The surface covered by the binder was built mostly from helices, with loops along its edges, and it mixed hydrophobic and aromatic side chains with polar and charged ones. It belonged to thymidylate kinase from Longimicrobium, and a 92-residue minibinder lay across it on two helices. All the structures and binding outcomes here came from computation, and none was measured.

The target sequence: MTTRGLFIVFEGLDGSGTSTQARMLQEGLAREGRRGFLTAEPTAGPIGGMIRLAMSHRLRFSSDPRVEDRQLAHLFAADRYDHLYNEVDGVLAQLASGATVISTRYALSSFAYLCHDDADRDLVQRLNQDFPPADLTFFVDTPVEVCVERIQARQFVGEKYENTEKLRTVRENFRRALAEYPHTLHVVDGRTEPGALHQQILGIVRDALDGLPRSG

The starting binder: MLVEKAFEYLLEAMDFLIEILEEAKKDTGYSDEEAFQKAFVLLDTFADFTDQYGIDAPEEAEDLRRRLAEIFGEEIVEKAEEEAEREVEERR

The predicted pose of the binder on its target:
């Protein structure tokens, strides 16, 4: 029997360290002789391209940010379906081949970034309710102030473009979504030194992989 | 089946986007540049997705084109459609 790999998702604020940890996990698995496929949402596919234009403000459909976020909720759900199910490099195809899939952002990000009220949360729930859960979700819990600091460190001196209040709102939305999250969740301290955090995460993933039946 | 479900999600997204565009036309309208950009992006995304999945959906493609033409005008949408078809062929 062919053993499928694990679907692993990293969630967190912009600047929390999710991309760094996802990349380090892929590299760590490779050093242990295990296949890891690194991916992200929005994807590089056609719907993901449209999302990136909208997020960069090069394409705006409405001046009302609530309406704009609702259309993004639809686009992200479509992009997520493509991400999961496409036959070329979709998450499920990769898992079936025995590769572990490591994605930054998944359905929790739609709840965190796109919801302004309960009606928005109901919409996101409906659009995402039939998608498979990740086998392991890591929430990289980094305080807003640290996230802002890390984002600013990557920018040129003399100008500030991030919205600290937006990040506070997103963090509260994550807290709400995580409180009701019914699947395997590891909240990890994003202030931890990156290598030490990586070793913690790699240990958890290794233990989960060792619990799977052997691939043929 | 799985491909058909991905297409259903795309169609739902397109329907909602069209509703937004219809409402915005009633309020402020669009410059020719804005109209072309929006029509092109929707048509290009539809065409690129259906091409990548091998989906034959001529009725849905025509419905999208028609609804966009009602919003933006036939000339702009025809140009956007020609550009989108060219872009998909170039990506092959």
């Amino acid at each position: 029997m062919t053993t499928r790999g694990l679907f692993i998702v990293f969630e967190g604020l912009d600047g929390s360290g999710t991309s760094t940890q996802a990349r380090m996990l892929q590299e760590g698995l490779a050093r242990e002789g295990r296949r890891g496929f690194l991916t992200a949402e929005p994807t590089a596919g056609p719907i993901g391209g449209m999302i990136r234009l909208a997020m960069s403000h090069r394409l705006r459909f409405s001046s009302d940010p609530r309406v704009e976020d609702r259309q993004l909720a639809h686009l992200f759900a479509a992009d997520r379906y493509d991400h999961l199910y496409n036959e070329v490099d979709g998450v499920l195809a990769q898992l079936a081949s025995g590769a572990t899939v490591i994605s930054t952002r998944y359905a929790l990000s739609s709840f965190a970034y796109l919801c302004h009220d309960d009606a928005d949360r109901d919409l996101v729930q409906r659009l995402n309710q039939d998608f498979p859960p990740a086998d392991l979700t890591f929430f990289v819990d980094t305080p807003v102030e640290v996230c802002v600091e890390r984002i600013q460190a990557r920018q040129f001196v003399g100008e500030k473009y991030e919205n600290t209040e937006k990040l506070r709102t997103v963090r509260e939305n994550f807290r709400r979504a995580l409180a009701e999250y019914p699947h395997t969740l590891h909240v990890v301290d994003g202030r931890t030194e990156p290598g030490a955090l990586h070793q913690q995460i790699l240990g958890i993933v290794r233990d989960a992989l060792d619990g799977l039946p052997r691939s043929g | 089946m799985l491909v058909e479900k991905a297409f259903e999600y795309l169609l739902e997204a397109m329907d909602f986007l069209i509703e937004i565009l219809e409402e915005a036309k009633k309020d402020t309208g669009y410059s020719d540049e804005e109209a072309f950009q929006k029509a092109f992006v929707l048509l290009d995304t539809f065409a690129d997705f259906t091409d990548q999945y091998g989906i034959d959906a001529p009725e849905e493609a025509e419905d999208l084109r028609r609804r966009l033409a009602e919003i933006f005008g036939e000339e702009i949408v025809e140009k956007a459609e020609e550009e989108a078809e060219r872009e998909v062929e170039e990506r092959r």

The binder's first helix ran from the target's Y85 and Y81, past H74 and Q71, to the loop holding F61. Its second helix returned from that loop over the target's M50, I47 and P46 to D82. Each mutant carried one change to the binder and was compared with the parent, the best design up to that point.

D48A, on the second helix, gave a predicted gain. Both the aspartate and the alanine rested against the target's P46. A proline ring offers a carboxylate nothing to pair with, so a small nonpolar group probably suited it better, and alanine also favors a helix. This mutant became the parent.

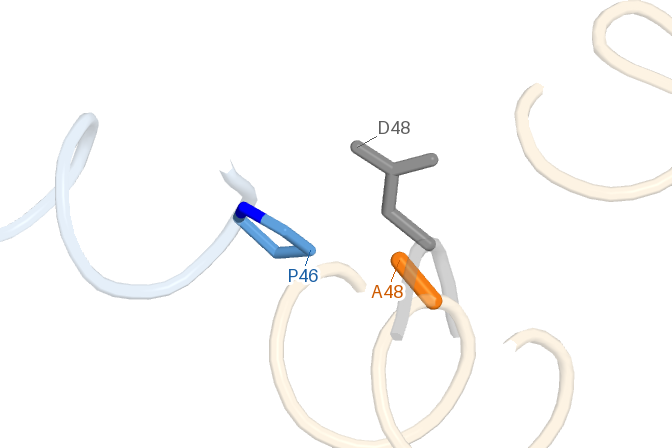
D48A beside the target's P46, with the old side chain in gray, the new one in orange and target residues in blue. The close-ups each come from a single predicted structure, whose polar contacts are dashed; a bond that most other predictions lack is treated as absent in the text.

E12I, on the first helix, was predicted to diminish binding sharply. The glutamate had lain against the target's H74 and formed a salt bridge with R126, whereas isoleucine only grazed H74 and could not pair with the arginine. The binder's L2 and Y9 also lost their hydrogen bonds to the target, which suggested that the charge pair helped seat this helix.

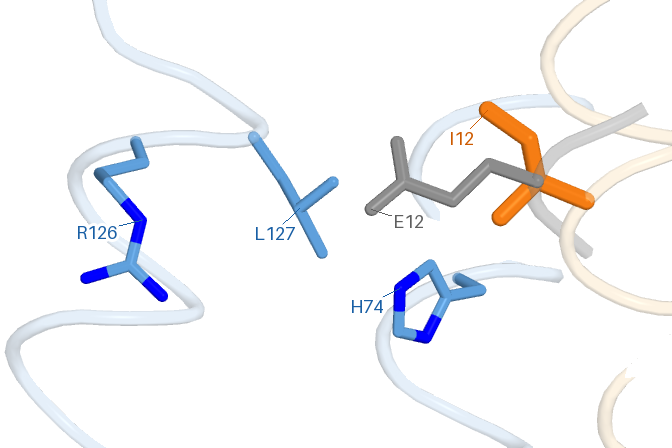
E12I with the target's H74, R126 and L127.

L42F brought a large predicted loss. The leucine, on the second helix, had touched the target's F61, and with phenylalanine the model could not place the binder with confidence. There were no new contacts to read, but a rigid ring may have been too bulky beside that loop.

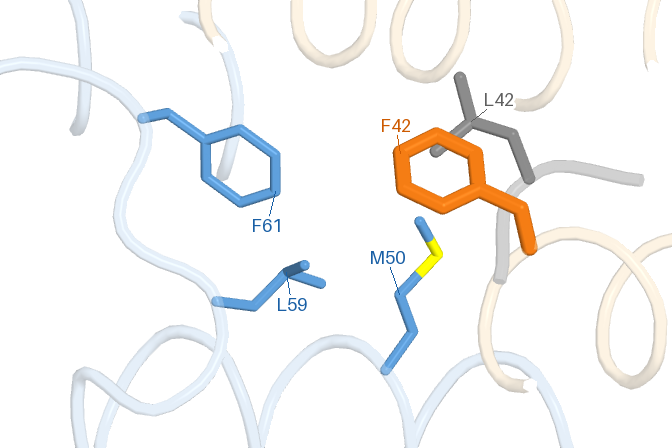
L42F with the target's M50, L59 and F61.

With L17R, predicted binding fell steeply. This first-helix leucine had sat against the target's F61 and Q71, and the arginine mutant yielded no reliable arrangement of the complex. A long, charged side chain was plausibly hard to accommodate in that partly hydrophobic spot.

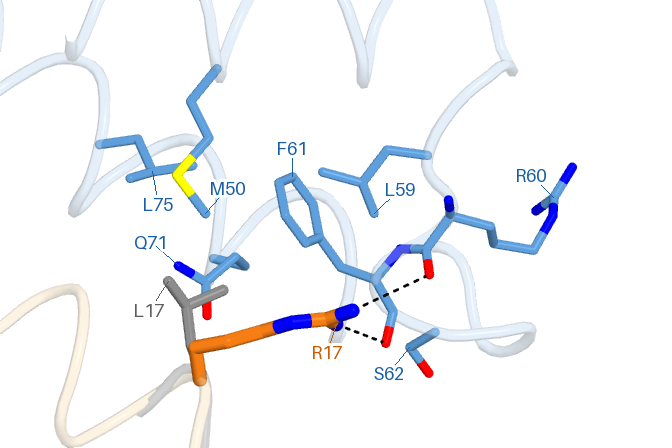
L17R among target residues including M50, F61, Q71 and L75.

Y9E also came out as a large predicted loss. From the first helix, the tyrosine had reached the target's A77, A78, Y81 and F131 and hydrogen-bonded to the backbone of L127. With glutamate, the binder's position became uncertain. The likely cause was that a charge had replaced an aromatic ring in largely nonpolar surroundings.

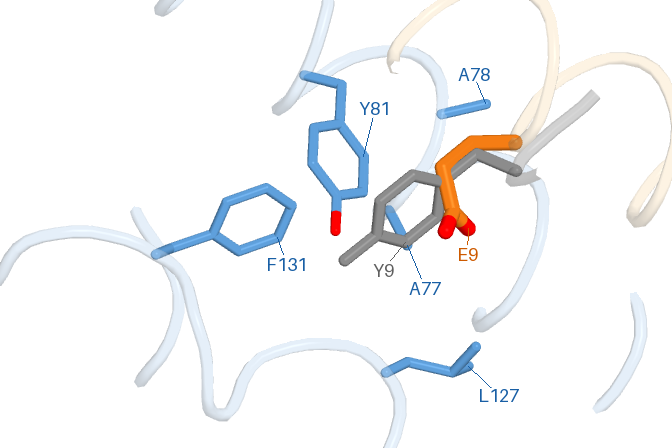
Y9E with the target's A77, A78, Y81, L127 and F131.

T45F was predicted to diminish binding greatly. The threonine, midway along the second helix, had nestled against the target's P46, I47 and M50. No trustworthy complex emerged for the mutant, perhaps because the ring needed more room than those residues left.

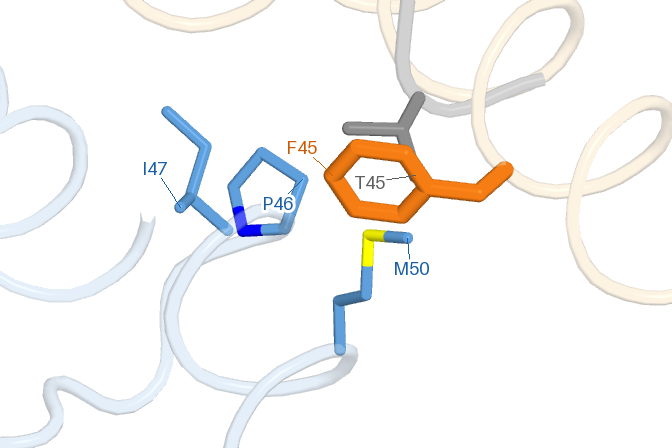
T45F with the target's P46, I47 and M50.

For F49Y, a turn further along, the result was a predicted loss. The phenylalanine had contacted the target's I47 and D82. Tyrosine kept both, touched P46 and added a hydrogen bond to D82. However, the binder's Q52 lost its own bond to D82, and the bonds from its L2 and Y9 disappeared too. The new hydrogen bond seemed to come at the expense of existing ones.

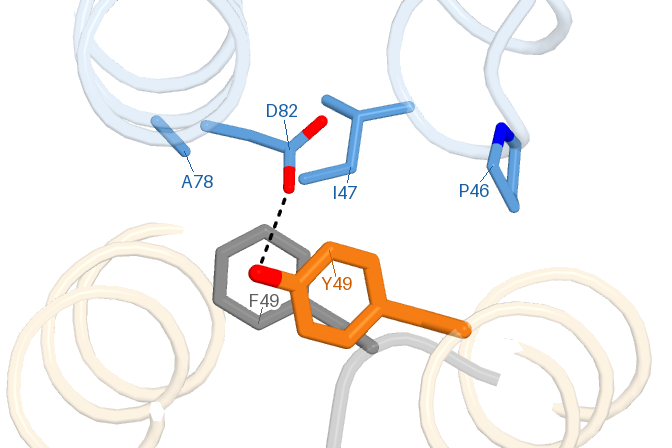
F49Y with the target's P46, I47, A78 and D82.

T45S led to a large predicted loss, and the binder could no longer be positioned reliably. Serine keeps threonine's hydroxyl but lacks its methyl group, which had probably supplied nonpolar contact near the target's I47 and M50. Taken with the phenylalanine result, this pointed to a close requirement for size and shape at position 45.

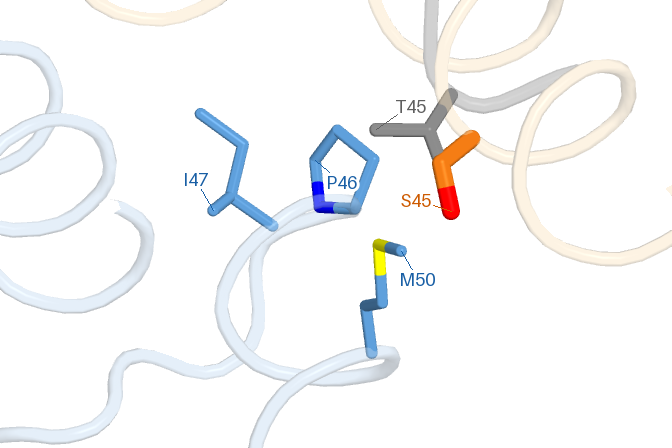
T45S with the target's P46, I47 and M50.

A48G was predicted to weaken binding severely. Alanine had leaned on the target's P46, but glycine hardly reached it, and the hydrogen bonds from the binder's Y9 and Q52 were lost. Glycine also tends to loosen helices. Of the residues tried here, alanine apparently worked best because it gave contact and helical support without a charge.

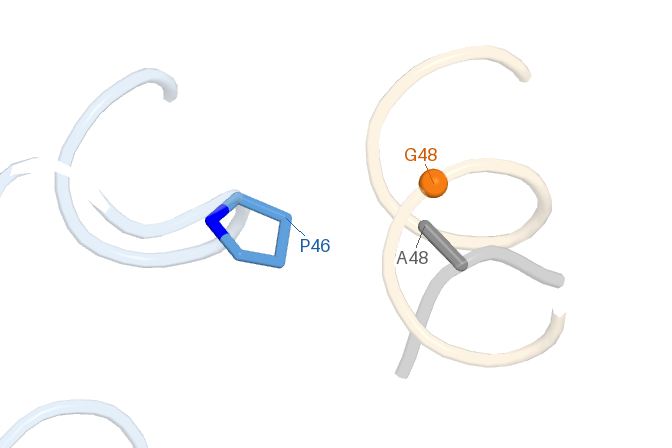
A48G beside the target's P46.

L2T left predicted binding essentially unchanged, so the parent was kept. At the start of the first helix, leucine had touched the target's Y81 and Y85. Threonine gave up that packing but retained the backbone hydrogen bond to Y81, suggesting that the leucine side chain contributed little.

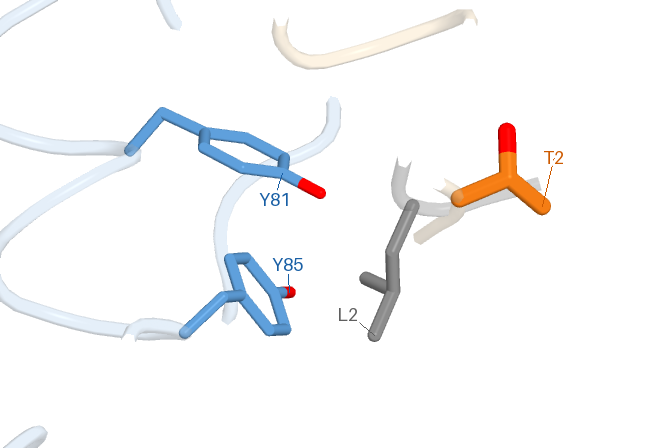
L2T with the target's Y81 and Y85.

F49W produced a large predicted loss. Tryptophan preserved the contacts with the target's I47 and D82 and hydrogen-bonded to D82, while the binder's Q52 lost its bond to that aspartate and its L2 lost the bond to Y81. As with tyrosine, a larger ring bearing a donor appeared to disturb more than it added.

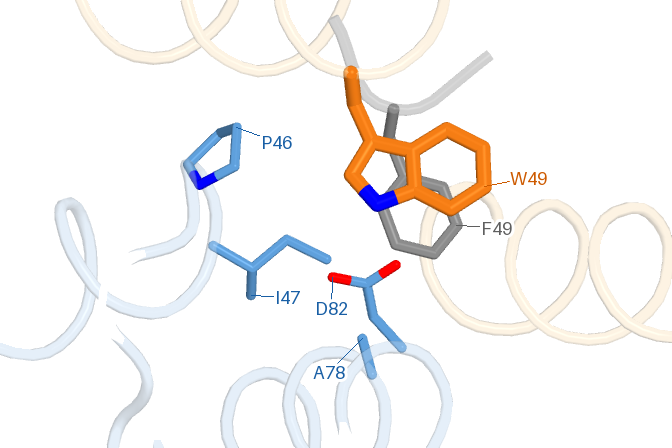
F49W with the target's P46, I47, A78 and D82.

F16V was predicted to boost binding. On the first helix, phenylalanine had spread over the target's R70, Q71 and H74, and valine kept Q71 and H74 while letting go of R70. The contacts alone did not explain the gain, though a compact side chain may have fitted this polar stretch more easily. The mutant, now D48A+F16V, became the parent.

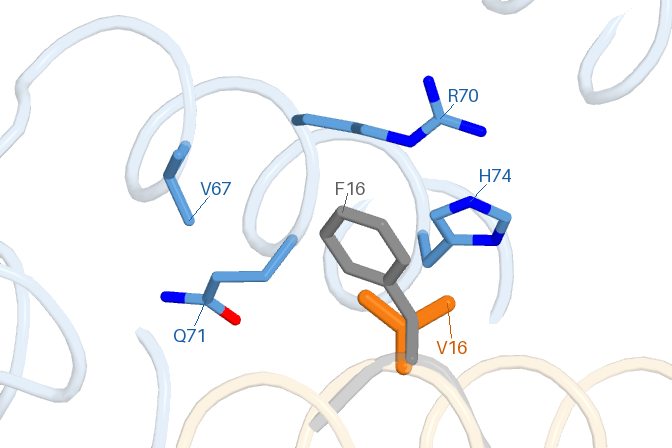
F16V with the target's V67, R70, Q71 and H74.

L17F, next door, resulted in a large predicted loss. In this parent the leucine touched the target's M50, F61 and Q71, and phenylalanine reached L75 as well. The extra contact did not account for the outcome, but the ring may have crowded the site.

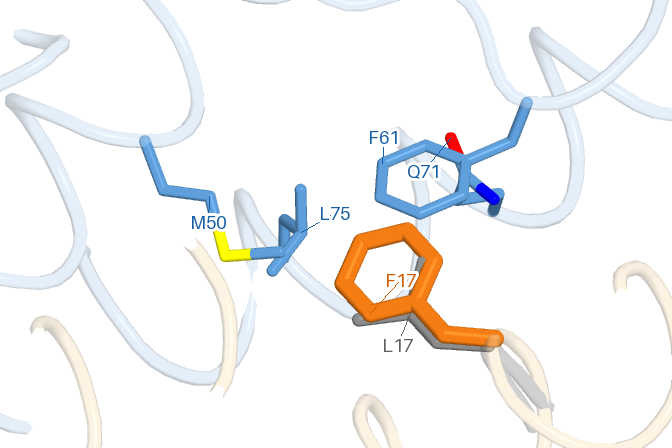
L17F with the target's M50, F61, Q71 and L75.

L17K was likewise predicted to diminish binding heavily. Lysine kept the leucine's contacts, extended to the target's L75 and hydrogen-bonded to Q71, while the binder's I20 slipped away from the target's S62. Lodging a long, charged side chain among M50, F61 and L75 presumably cost more than the bond returned.

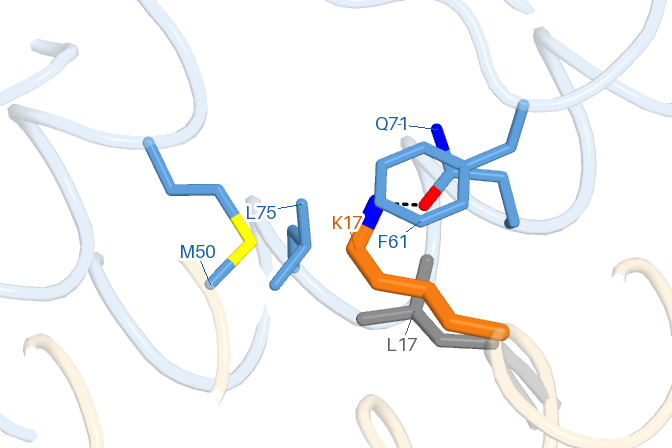
L17K with the target's M50, F61, Q71 and L75.

L17S delivered a predicted gain and was carried forward. Serine gave up the target's M50, stayed against F61 and hydrogen-bonded to Q71. The binder's V41 also reached F61, although its Q37 lost a bond to the backbone of the target's R58 and its F49 left P46. Lysine had bonded to Q71 too, so the bond alone was an unlikely explanation. All the substitutions here fitted the idea that the site preferred a small, uncharged side chain.

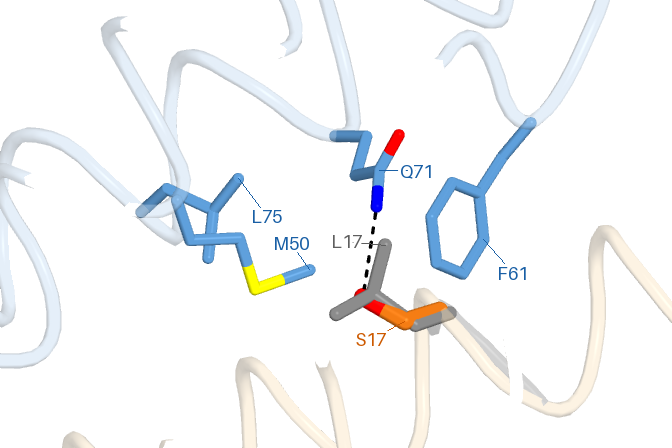
L17S with the target's M50, F61, Q71 and L75.

The best design overall was therefore D48A+F16V+L17S. It showed a large predicted gain over the starting binder, and its interface was modelled with confidence.

The final binder: MLVEKAFEYLLEAMDVSIEILEEAKKDTGYSDEEAFQKAFVLLDTFAAFTDQYGIDAPEEAEDLRRRLAEIFGEEIVEKAEEEAEREVEERR

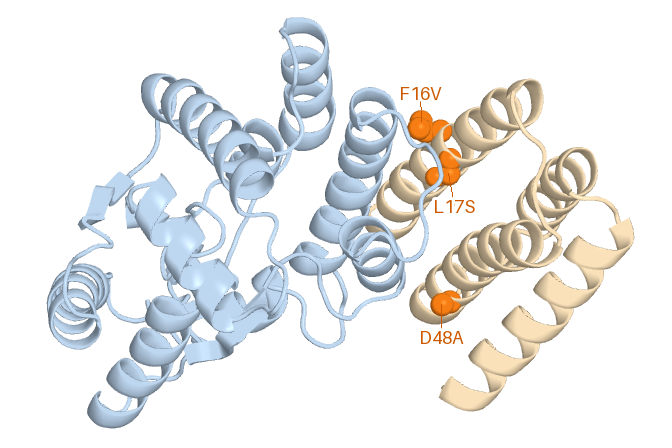
The whole final complex, with the target in pale blue, the binder in pale orange and the side chains that differ from the start as orange spheres.

So what did this target want from a binder? On the first helix, the predictions favored tyrosine at 9, lying among the target's A77, A78, Y81 and F131, and glutamate at 12, paired with its R126. Facing the target's Q71, they favored smaller residues, with valine at binder position 16 and a hydrogen-bonding serine at 17. Position 2 accepted either leucine or threonine.

On the second helix, they favored leucine at 42 against the target's F61, threonine at 45 against I47 and M50, and alanine at 48 against P46. Phenylalanine was preferred at 49, where it left the binder's Q52 and Y53 free to hydrogen-bond with the target's D82.

The predictions argued against aromatic bulk at binder positions 17, 42 and 45, positive charge at 17, negative charge at 9 or 48, losing the salt bridge at 12, and larger rings with donors at 49. Trimming had its limits too, as serine at 45 and glycine at 48 showed. Overall, they favored side chains sized to the space available, even when a bigger one touched more of the target.